The surface that this antibody Fv covered on its target, a DUF4873 domain-containing protein from an Actinomycetes bacterium, was made mostly of β-strands and neighbouring loops, with arginines lying among small hydrophobic and aromatic side chains. All the structures and effects on binding described here came from computational prediction, and none from laboratory measurement.

The target sequence was: MSSYVGPAQLVLPDHTCEVEVNLHEFVDLTDALQSHWRGVVMNASFEPAEVVEVHIRIPGRGEAPASLAARRLVGNGLPPFRAS

The starting design, numbered sequentially along each chain rather than by an antibody scheme, was: VH: QVQLPESGPRLVKPSETLSLTCSVSGESISNVDYFWTWIRQHPGKGLEWIGNIYFPRYTYYSPSLKTRLTISIDTSKNQFYLRLNSATAADTAVYYCARVHDYFLSIYDGEDASVVWGQGTTVTVSS VL: DIVMTQSPLSLPVTPGEPASISCRSSQSLLLSPDSNMLDWYLQKPGQSPQLLIYLASKRASGVPDRFSGSGSGTYFTLKISRVEAEDVGVYYCMQSLQSPPTFGQGTKVEIK

Predicted starting complex, target first:
Amino acid sequence: MSSYVGPAQLVLPDHTCEVEVNLHEFVDLTDALQSHWRGVVMNASFEPAEVVEVHIRIPGRGEAPASLAARRLVGNGLPPFRAS
Amino acid sequence: QVQLPESGPRLVKPSETLSLTCSVSGESISNVDYFWTWIRQHPGKGLEWIGNIYFPRYTYYSPSLKTRLTISIDTSKNQFYLRLNSATAADTAVYYCARVHDYFLSIYDGEDASVVWGQGTTVTVSS
Amino acid sequence: DIVMTQSPLSLPVTPGEPASISCRSSQSLLLSPDSNMLDWYLQKPGQSPQLLIYLASKRASGVPDRFSGSGSGTYFTLKISRVEAEDVGVYYCMQSLQSPPTFGQGTKVEIK
Repeated sequence: MSSYVGPAQLVLPDHTCEVEVNLHEFVDLTDALQSHWRGVVMNASFEPAEVVEVHIRIPGRGEAPASLAARRLVGNGLPPFRAS
Repeated sequence: QVQLPESGPRLVKPSETLSLTCSVSGESISNVDYFWTWIRQHPGKGLEWIGNIYFPRYTYYSPSLKTRLTISIDTSKNQFYLRLNSATAADTAVYYCARVHDYFLSIYDGEDASVVWGQGTTVTVSS
Repeated sequence: DIVMTQSPLSLPVTPGEPASISCRSSQSLLLSPDSNMLDWYLQKPGQSPQLLIYLASKRASGVPDRFSGSGSGTYFTLKISRVEAEDVGVYYCMQSLQSPPTFGQGTKVEIK
């Protein structure tokens, strides 16, 4: 599965939000540890001011660190819907 | 108006490092909406994606080039760079920089996508 | 890598007539049920490439409505409803679903 659309928990420095996300994996076939993923938070508005370091938690699957800017999420390595 | 002139040496000797600069004018390179991209075109051939840098620090590299390739950004100069080590004749090409809009924003916000290209610079790798 | 195959590779045209270029991918380009990560570019003689169509069917700003894109999954078409002299050049399809993004071989459109 190279993508995920559905519910997630957005773990911010001081609280956690329930959100809907659309995430997509960019696989590096030569080095799986260099894979990247990105996506959007669909049902929330965030002020586009600063990059915030967060975690994205997918119910029943996994969690991964990410950078959040406005509604955009970017992460290195395995996406939270593939994290072991 | 956004412009992306490429600059750097036109002739590179084999085994040396190919280095190019893309100078961005008309907007800030710190914009989170764009992939700052390098693409090349070999003589008489089509286009080949090299890699990009996505603000603030995420880089993607072509698998065939990644062991020799570095793309970096200097926000204070509003520039981004291509460095390709151990050049060979196969690296002879016209090199373009480009500003590529993130299509996820078009899918969810209805924003128009755009790509702005530099004019291209010819680099020859020859002894 | 996803291989992009264009047809034809050379397309002589008469101004005022329609033209069609196809692009086939070795894998599906669907990001979601309604979104295909497929772009069309035109490189006019002596110029840098320019974006024509993105997400398979959306025209980039400033692109005339005689250009249209269609298709889904692994097969895509660019159509020019009435070719004009300024439409000559090399047309490329490109996928941006998987890294690395890859281009088709190009289709050279020229006046016959």

In the starting model, heavy Asp33, Asp102 and Asp109 made salt bridges to a basic patch formed by target Arg38, Arg71 and Arg72. Heavy Tyr54 and Tyr58 lay against target Val74, while heavy Phe104 and light Leu31 and Leu97 gathered around target His24. Each candidate was built from the best design so far, the working design, and compared with it.

Light Q98F, in CDR-L3, gave a predicted gain in affinity and was carried forward. The glutamine had made no lasting contact, whereas the phenylalanine rested on Leu29 in a target loop. Light Ile2 also reached that leucine, and light Ser99 formed a backbone-to-backbone hydrogen bond with target Val27. Covering the hydrophobic leucine probably helped the light chain settle against this loop.

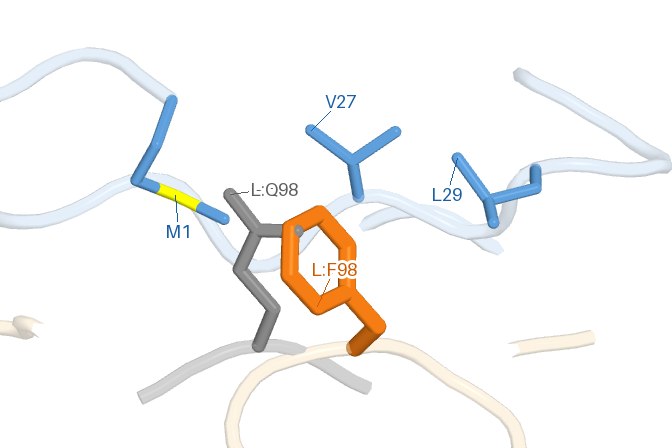
Light Q98F is shown with the old side chain in gray, the new one in orange, and target Met1, Val27 and Leu29 in blue. Throughout, dashed lines are the polar contacts of just the one model drawn; a bond that most other predictions lack is treated as absent in the text.

Heavy F35L, in CDR-H1, was predicted to be harmful and was dropped. The phenylalanine had lain against target Arg38, which the leucine only grazed, and heavy Tyr58 lost a hydrogen bond to the backbone of target Val74. A flat ring may suit the arginine better than a shorter, branched side chain.

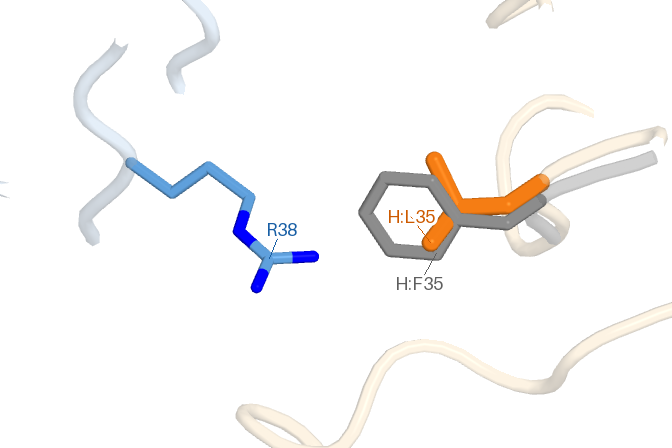
Heavy F35L is shown beside target Arg38.

With light L31F, in CDR-L1, predicted affinity was about the same, so the leucine stayed. Both side chains touched target His24 and Phe26, and the ring found no new partner.

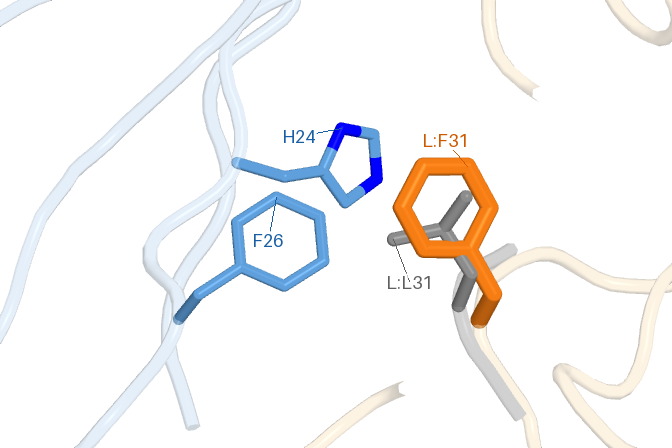
Light L31F appears with target His24 and Phe26.

Heavy R57I, in CDR-H2, was predicted to be harmless but no improvement, and was not kept. The isoleucine gave up the arginine's salt bridge to target Glu53 and hydrogen bond to target Ser67. Either these were worth little, or gains elsewhere, including a hydrogen bond from heavy Tyr60 to target Asn76, offset them.

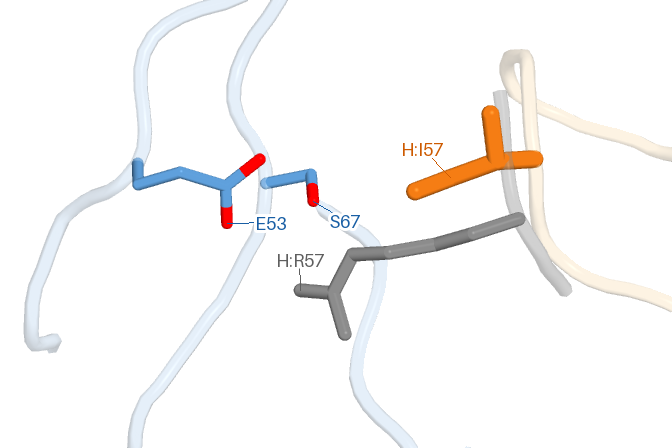
Heavy R57I is drawn with target Glu53 and Ser67.

Light Q27E and light F98Y together left predicted affinity essentially unchanged, and neither was adopted. In CDR-L1, the glutamine had only brushed target Leu29, and the glutamate had no consistent partner. The tyrosine kept the phenylalanine's contact with target Leu29 and added target Met1, suggesting that either ring could cover this patch.

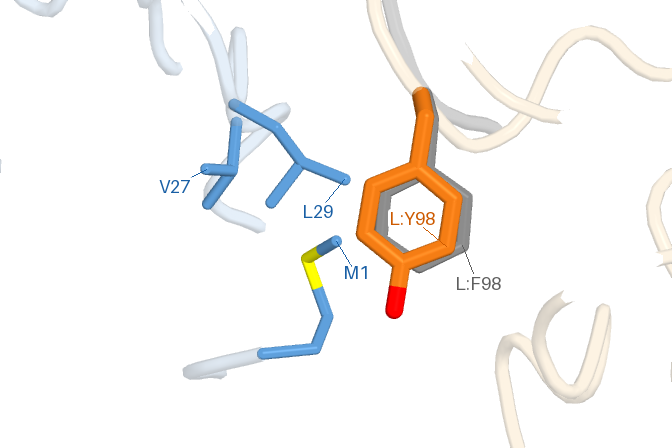
Light F98Y is shown near target Met1, Val27 and Leu29.

Heavy D102E, in CDR-H3, brought a predicted loss and was discarded. The aspartate had bridged target Arg38 and Arg72, but the glutamate paired only with Arg38. Heavy Val32 and Tyr54 also lost their hydrogen bonds to target Arg72. Since the charge was the same, the extra length probably disturbed the arrangement around that arginine.

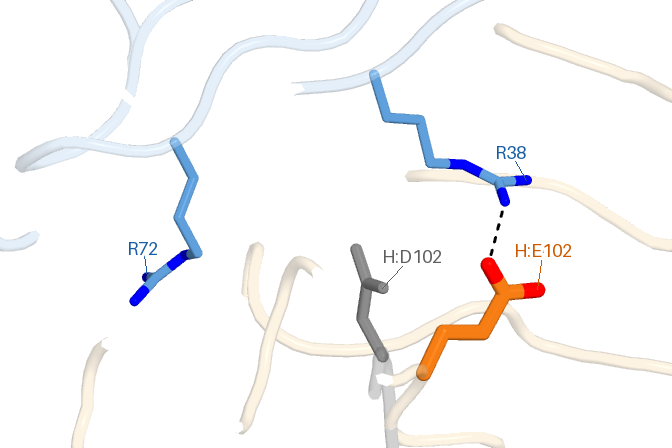
Heavy D102E appears with target Arg38 and Arg72.

Predicted affinity was lower with light L97W, in CDR-L3, so the working design stood. The tryptophan kept the leucine's contact with target Met1 and reached target Phe26, but light Leu31 lost that same phenylalanine, and the heavy chain lost contacts with target Thr30 and Gly75. The bulky ring may have displaced its neighbours.

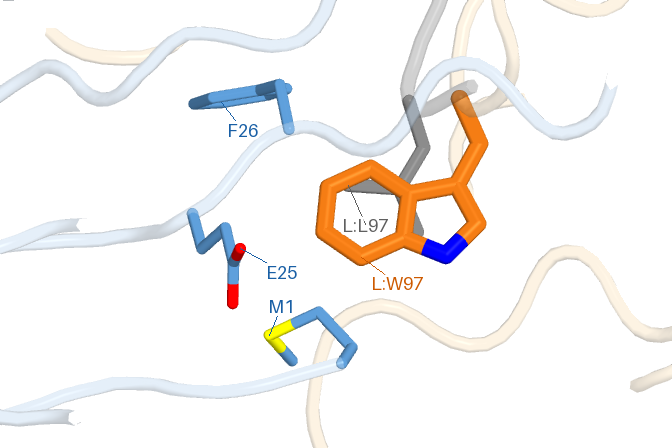
Light L97W is drawn with target Met1, Glu25 and Phe26.

Light S96A, in CDR-L3, was predicted to be tolerated, without a gain, and was left out. Serine and alanine alike sat at the very edge of contact with target Phe26, so the hydroxyl seemed to contribute little.

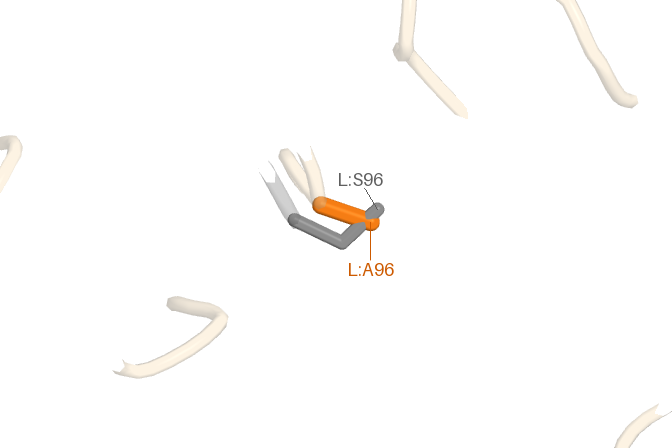
Light S96A is shown with no target residue close enough to draw.

Heavy Y103P and light S99V were together predicted to be advantageous, and both entered the working design. Neither tyrosine nor proline at heavy position 103 held the target, though proline could have stiffened CDR-H3. The valine preserved the serine's backbone hydrogen bond to target Val27 and contact with target Asp28, and added hydrophobic packing against that Val27. Target Arg72 gained a salt bridge from heavy Asp109 and lost its hydrogen bond from heavy Tyr54. Neither substitution was tried alone, so the credit could not be divided.

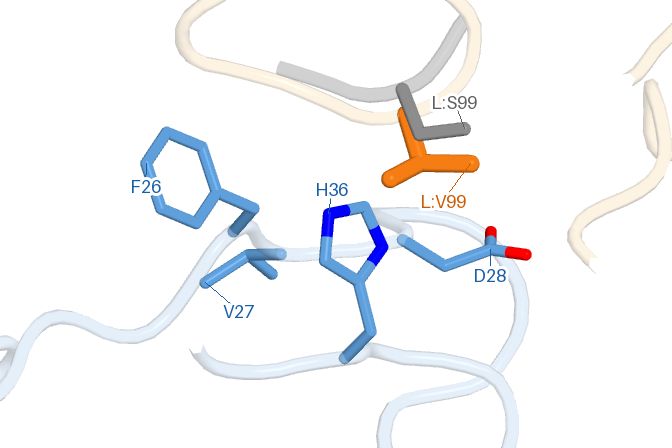
Light S99V appears with target Phe26, Val27, Asp28 and His36.

Light L31F, tried on this new working design, was predicted to be damaging and was rejected. Leucine and phenylalanine both lay on target His24, while heavy Pro56 lost touch with target Val51. The local contacts did not explain the result.

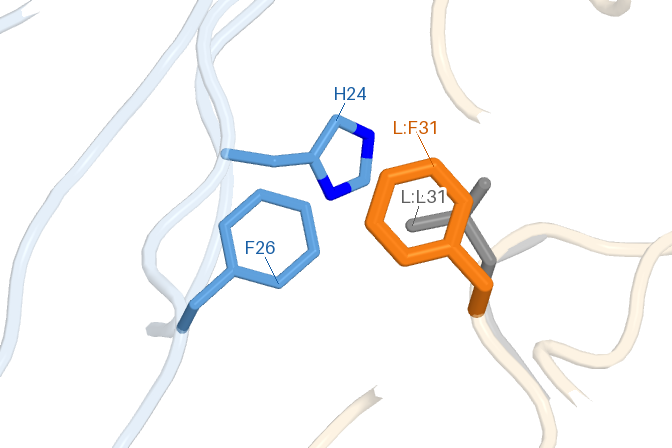
Light L31F is shown beside target His24 and Phe26.

Heavy Y54F, in CDR-H2, made no appreciable difference to predicted affinity, and the tyrosine remained. Both rings rested on target Val74, so the hydroxyl appeared dispensable in this design.

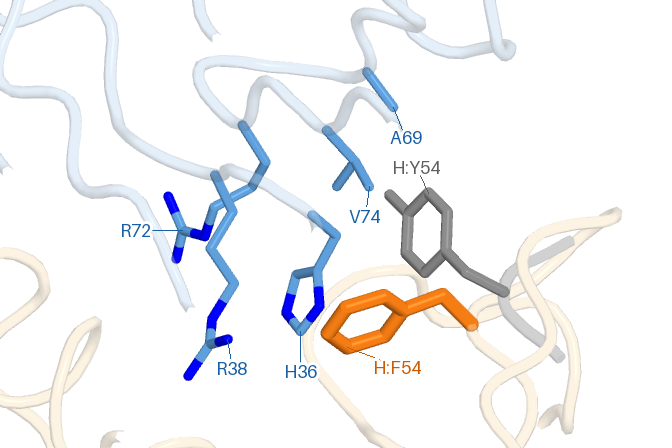
Heavy Y54F is drawn with target residues including Arg38, Arg72 and Val74.

Heavy Y54N caused a large predicted loss and was not kept. The candidate could not be placed reliably on the target, so its contacts could not be read. Given that phenylalanine was tolerated, the small, polar asparagine probably failed to replace the ring's hydrophobic cover over target Val74.

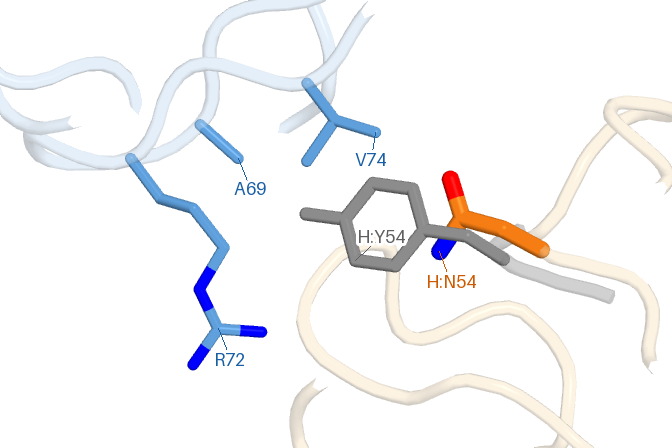
Heavy Y54N is laid onto the earlier design's pose, near target Ala69, Arg72 and Val74.

Predicted affinity was higher with heavy Y108V, in CDR-H3, which was carried forward. The valine still touched target Asn22 and Val40, though it gave up the tyrosine's hydrogen bonds to target Asn22 and Arg71. Elsewhere, heavy Tyr54 met target Arg38, and heavy Phe55 met target Ser67 and Leu68. The smaller side chain may have let CDR-H2 sit closer to the strands.

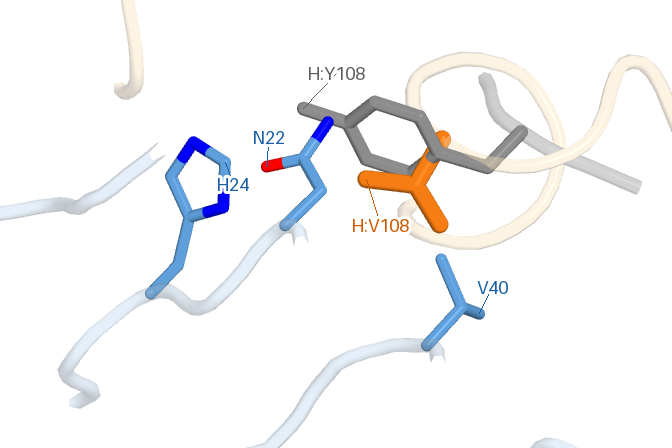
Heavy Y108V is shown with target Asn22, His24 and Val40, with the old binder laid onto the new pose.

Heavy L105D, in CDR-H3, was predicted to be severely damaging and was dropped. The leucine had packed along target Arg72, and the aspartate formed a salt bridge with it instead, while the newly gained contacts of heavy Tyr54 and Phe55 disappeared. With binder acids already nearby, that arginine probably benefited more from nonpolar cover than from another charge that was costly to strip of water.

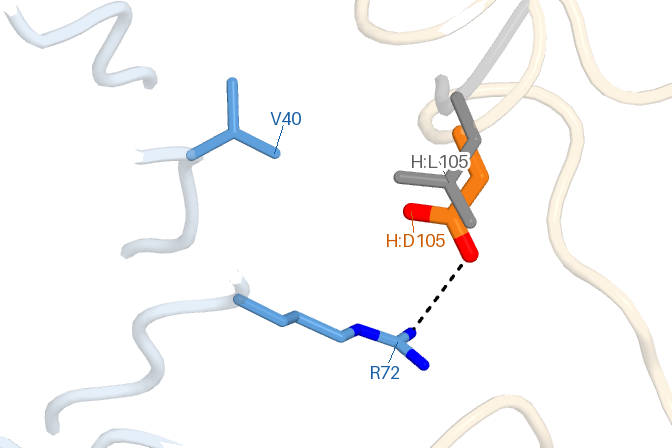
Heavy L105D appears with target Val40 and Arg72.

Heavy P56G, in CDR-H2, was predicted to be helpful and joined the working design. Neither residue made a stable target contact, and the changes elsewhere were losses: heavy Tyr58's hydrogen bond to the backbone of target Val74, and light Phe98's contact with target Val27. Glycine might have relaxed the loop, but the contacts left the gain unexplained.

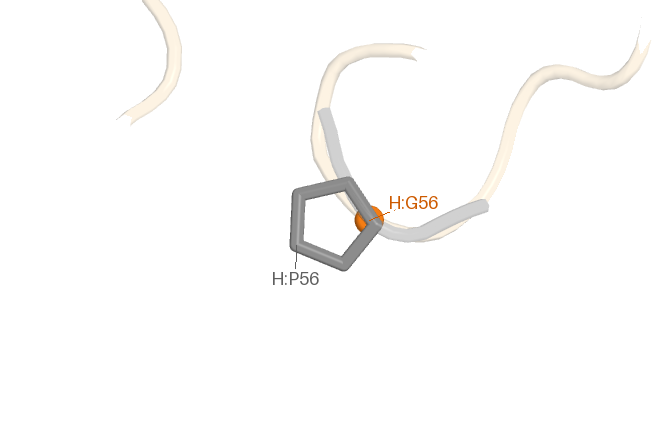
Heavy P56G is shown with no target residue near enough to include.

Combining heavy Y58E with heavy D109G made predicted affinity far lower, and both were rejected. The tyrosine had hydrogen-bonded to target Ser67 and covered target Val74, Gly75 and Asn76, while the aspartate had paired with target Arg71 and Arg72. No dependable binding pose emerged, and either substitution, or both, could have been responsible.

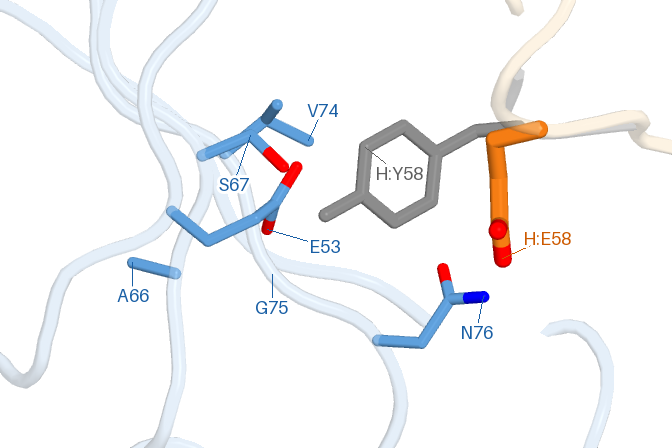
Heavy Y58E is laid onto the earlier design's pose, near target Ser67, Val74, Gly75 and Asn76.

Heavy F55P with heavy F104L produced a predicted loss, so both phenylalanines stayed. In CDR-H2, the proline retained target Val51 and Ala69 but let go of target Ser67, Leu68, Arg72 and Val74. In CDR-H3, the leucine kept target His24, Phe26 and Arg38 but lost target Gly39. Heavy Asp33 also lost its salt bridge to target Arg72. Reduced aromatic cover was a plausible cause, although the substitutions were not tested separately.

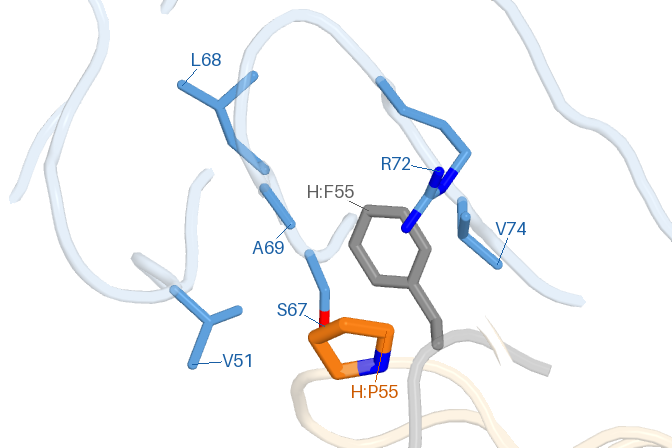
Heavy F55P is drawn with target Val51, Ser67, Leu68, Ala69, Arg72 and Val74.

Light L31F, applied to the updated working design, was predicted to be neutral and was not adopted. The ring touched target His24 and Phe26 as the leucine had, but a backbone hydrogen bond to that histidine was lost, and contacts around target Arg38 and Arg72 were reshuffled. Extra bulk here had brought no predicted benefit in any background.

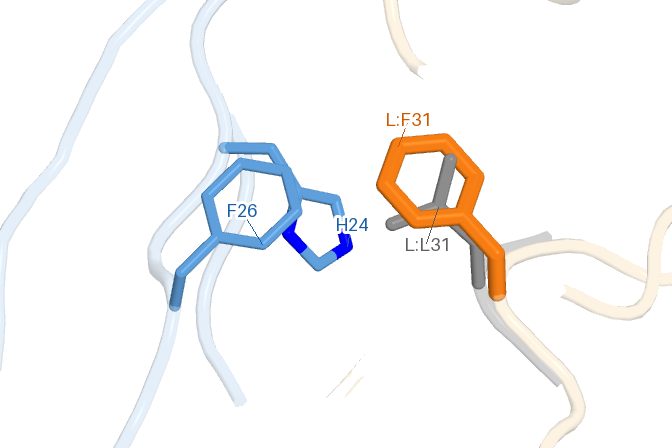
Light L31F is drawn alongside target His24 and Phe26.

The best design overall carried heavy P56G, Y103P and Y108V with light Q98F and S99V. Its predicted affinity was far higher than that of the start, and its interface was modelled with confidence.

Its sequence was: VH: QVQLPESGPRLVKPSETLSLTCSVSGESISNVDYFWTWIRQHPGKGLEWIGNIYFGRYTYYSPSLKTRLTISIDTSKNQFYLRLNSATAADTAVYYCARVHDPFLSIVDGEDASVVWGQGTTVTVSS VL: DIVMTQSPLSLPVTPGEPASISCRSSQSLLLSPDSNMLDWYLQKPGQSPQLLIYLASKRASGVPDRFSGSGSGTYFTLKISRVEAEDVGVYYCMQSLFVPPTFGQGTKVEIK

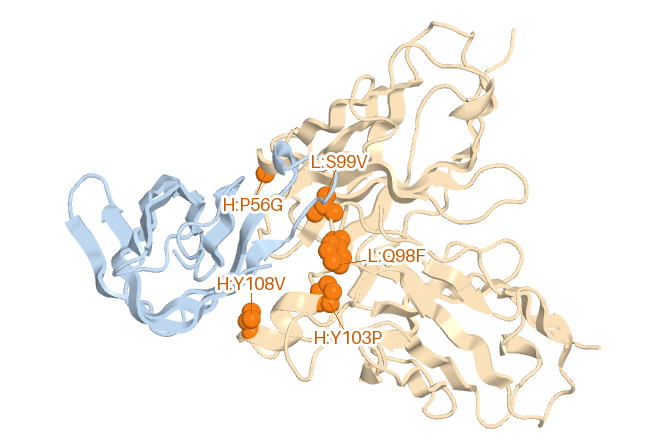
The whole final complex is shown with the target in pale blue, the binder in pale orange and the side chains that differ from the start as orange spheres.

The predictions favored a binder that met target Arg38, Arg71 and Arg72 with both charge and nonpolar cover. Heavy Asp33, Asp102, Asp109 and Glu111 supplied the charge, with the shorter acid preferred at position 102, while heavy Phe35 and Leu105 lay against the arginines. Aromatic rings at heavy positions 54, 55 and 58 covered the strands around target Ser67 and Val74, and heavy Phe104 covered target His24 and Phe26, although among these only position 54 was tested alone. The target loop from Val27 to Leu29 suited an aromatic at light position 98 and a backbone hydrogen bond from light position 99, where valine was part of a favorable pair. Valine was preferred to tyrosine at heavy position 108, and glycine to proline at heavy position 56. The predictions argued against shrinking the rings at heavy positions 35 and 54, enlarging light Leu31 or Leu97, and trading the hydrophobic contact of heavy Leu105 for another salt bridge.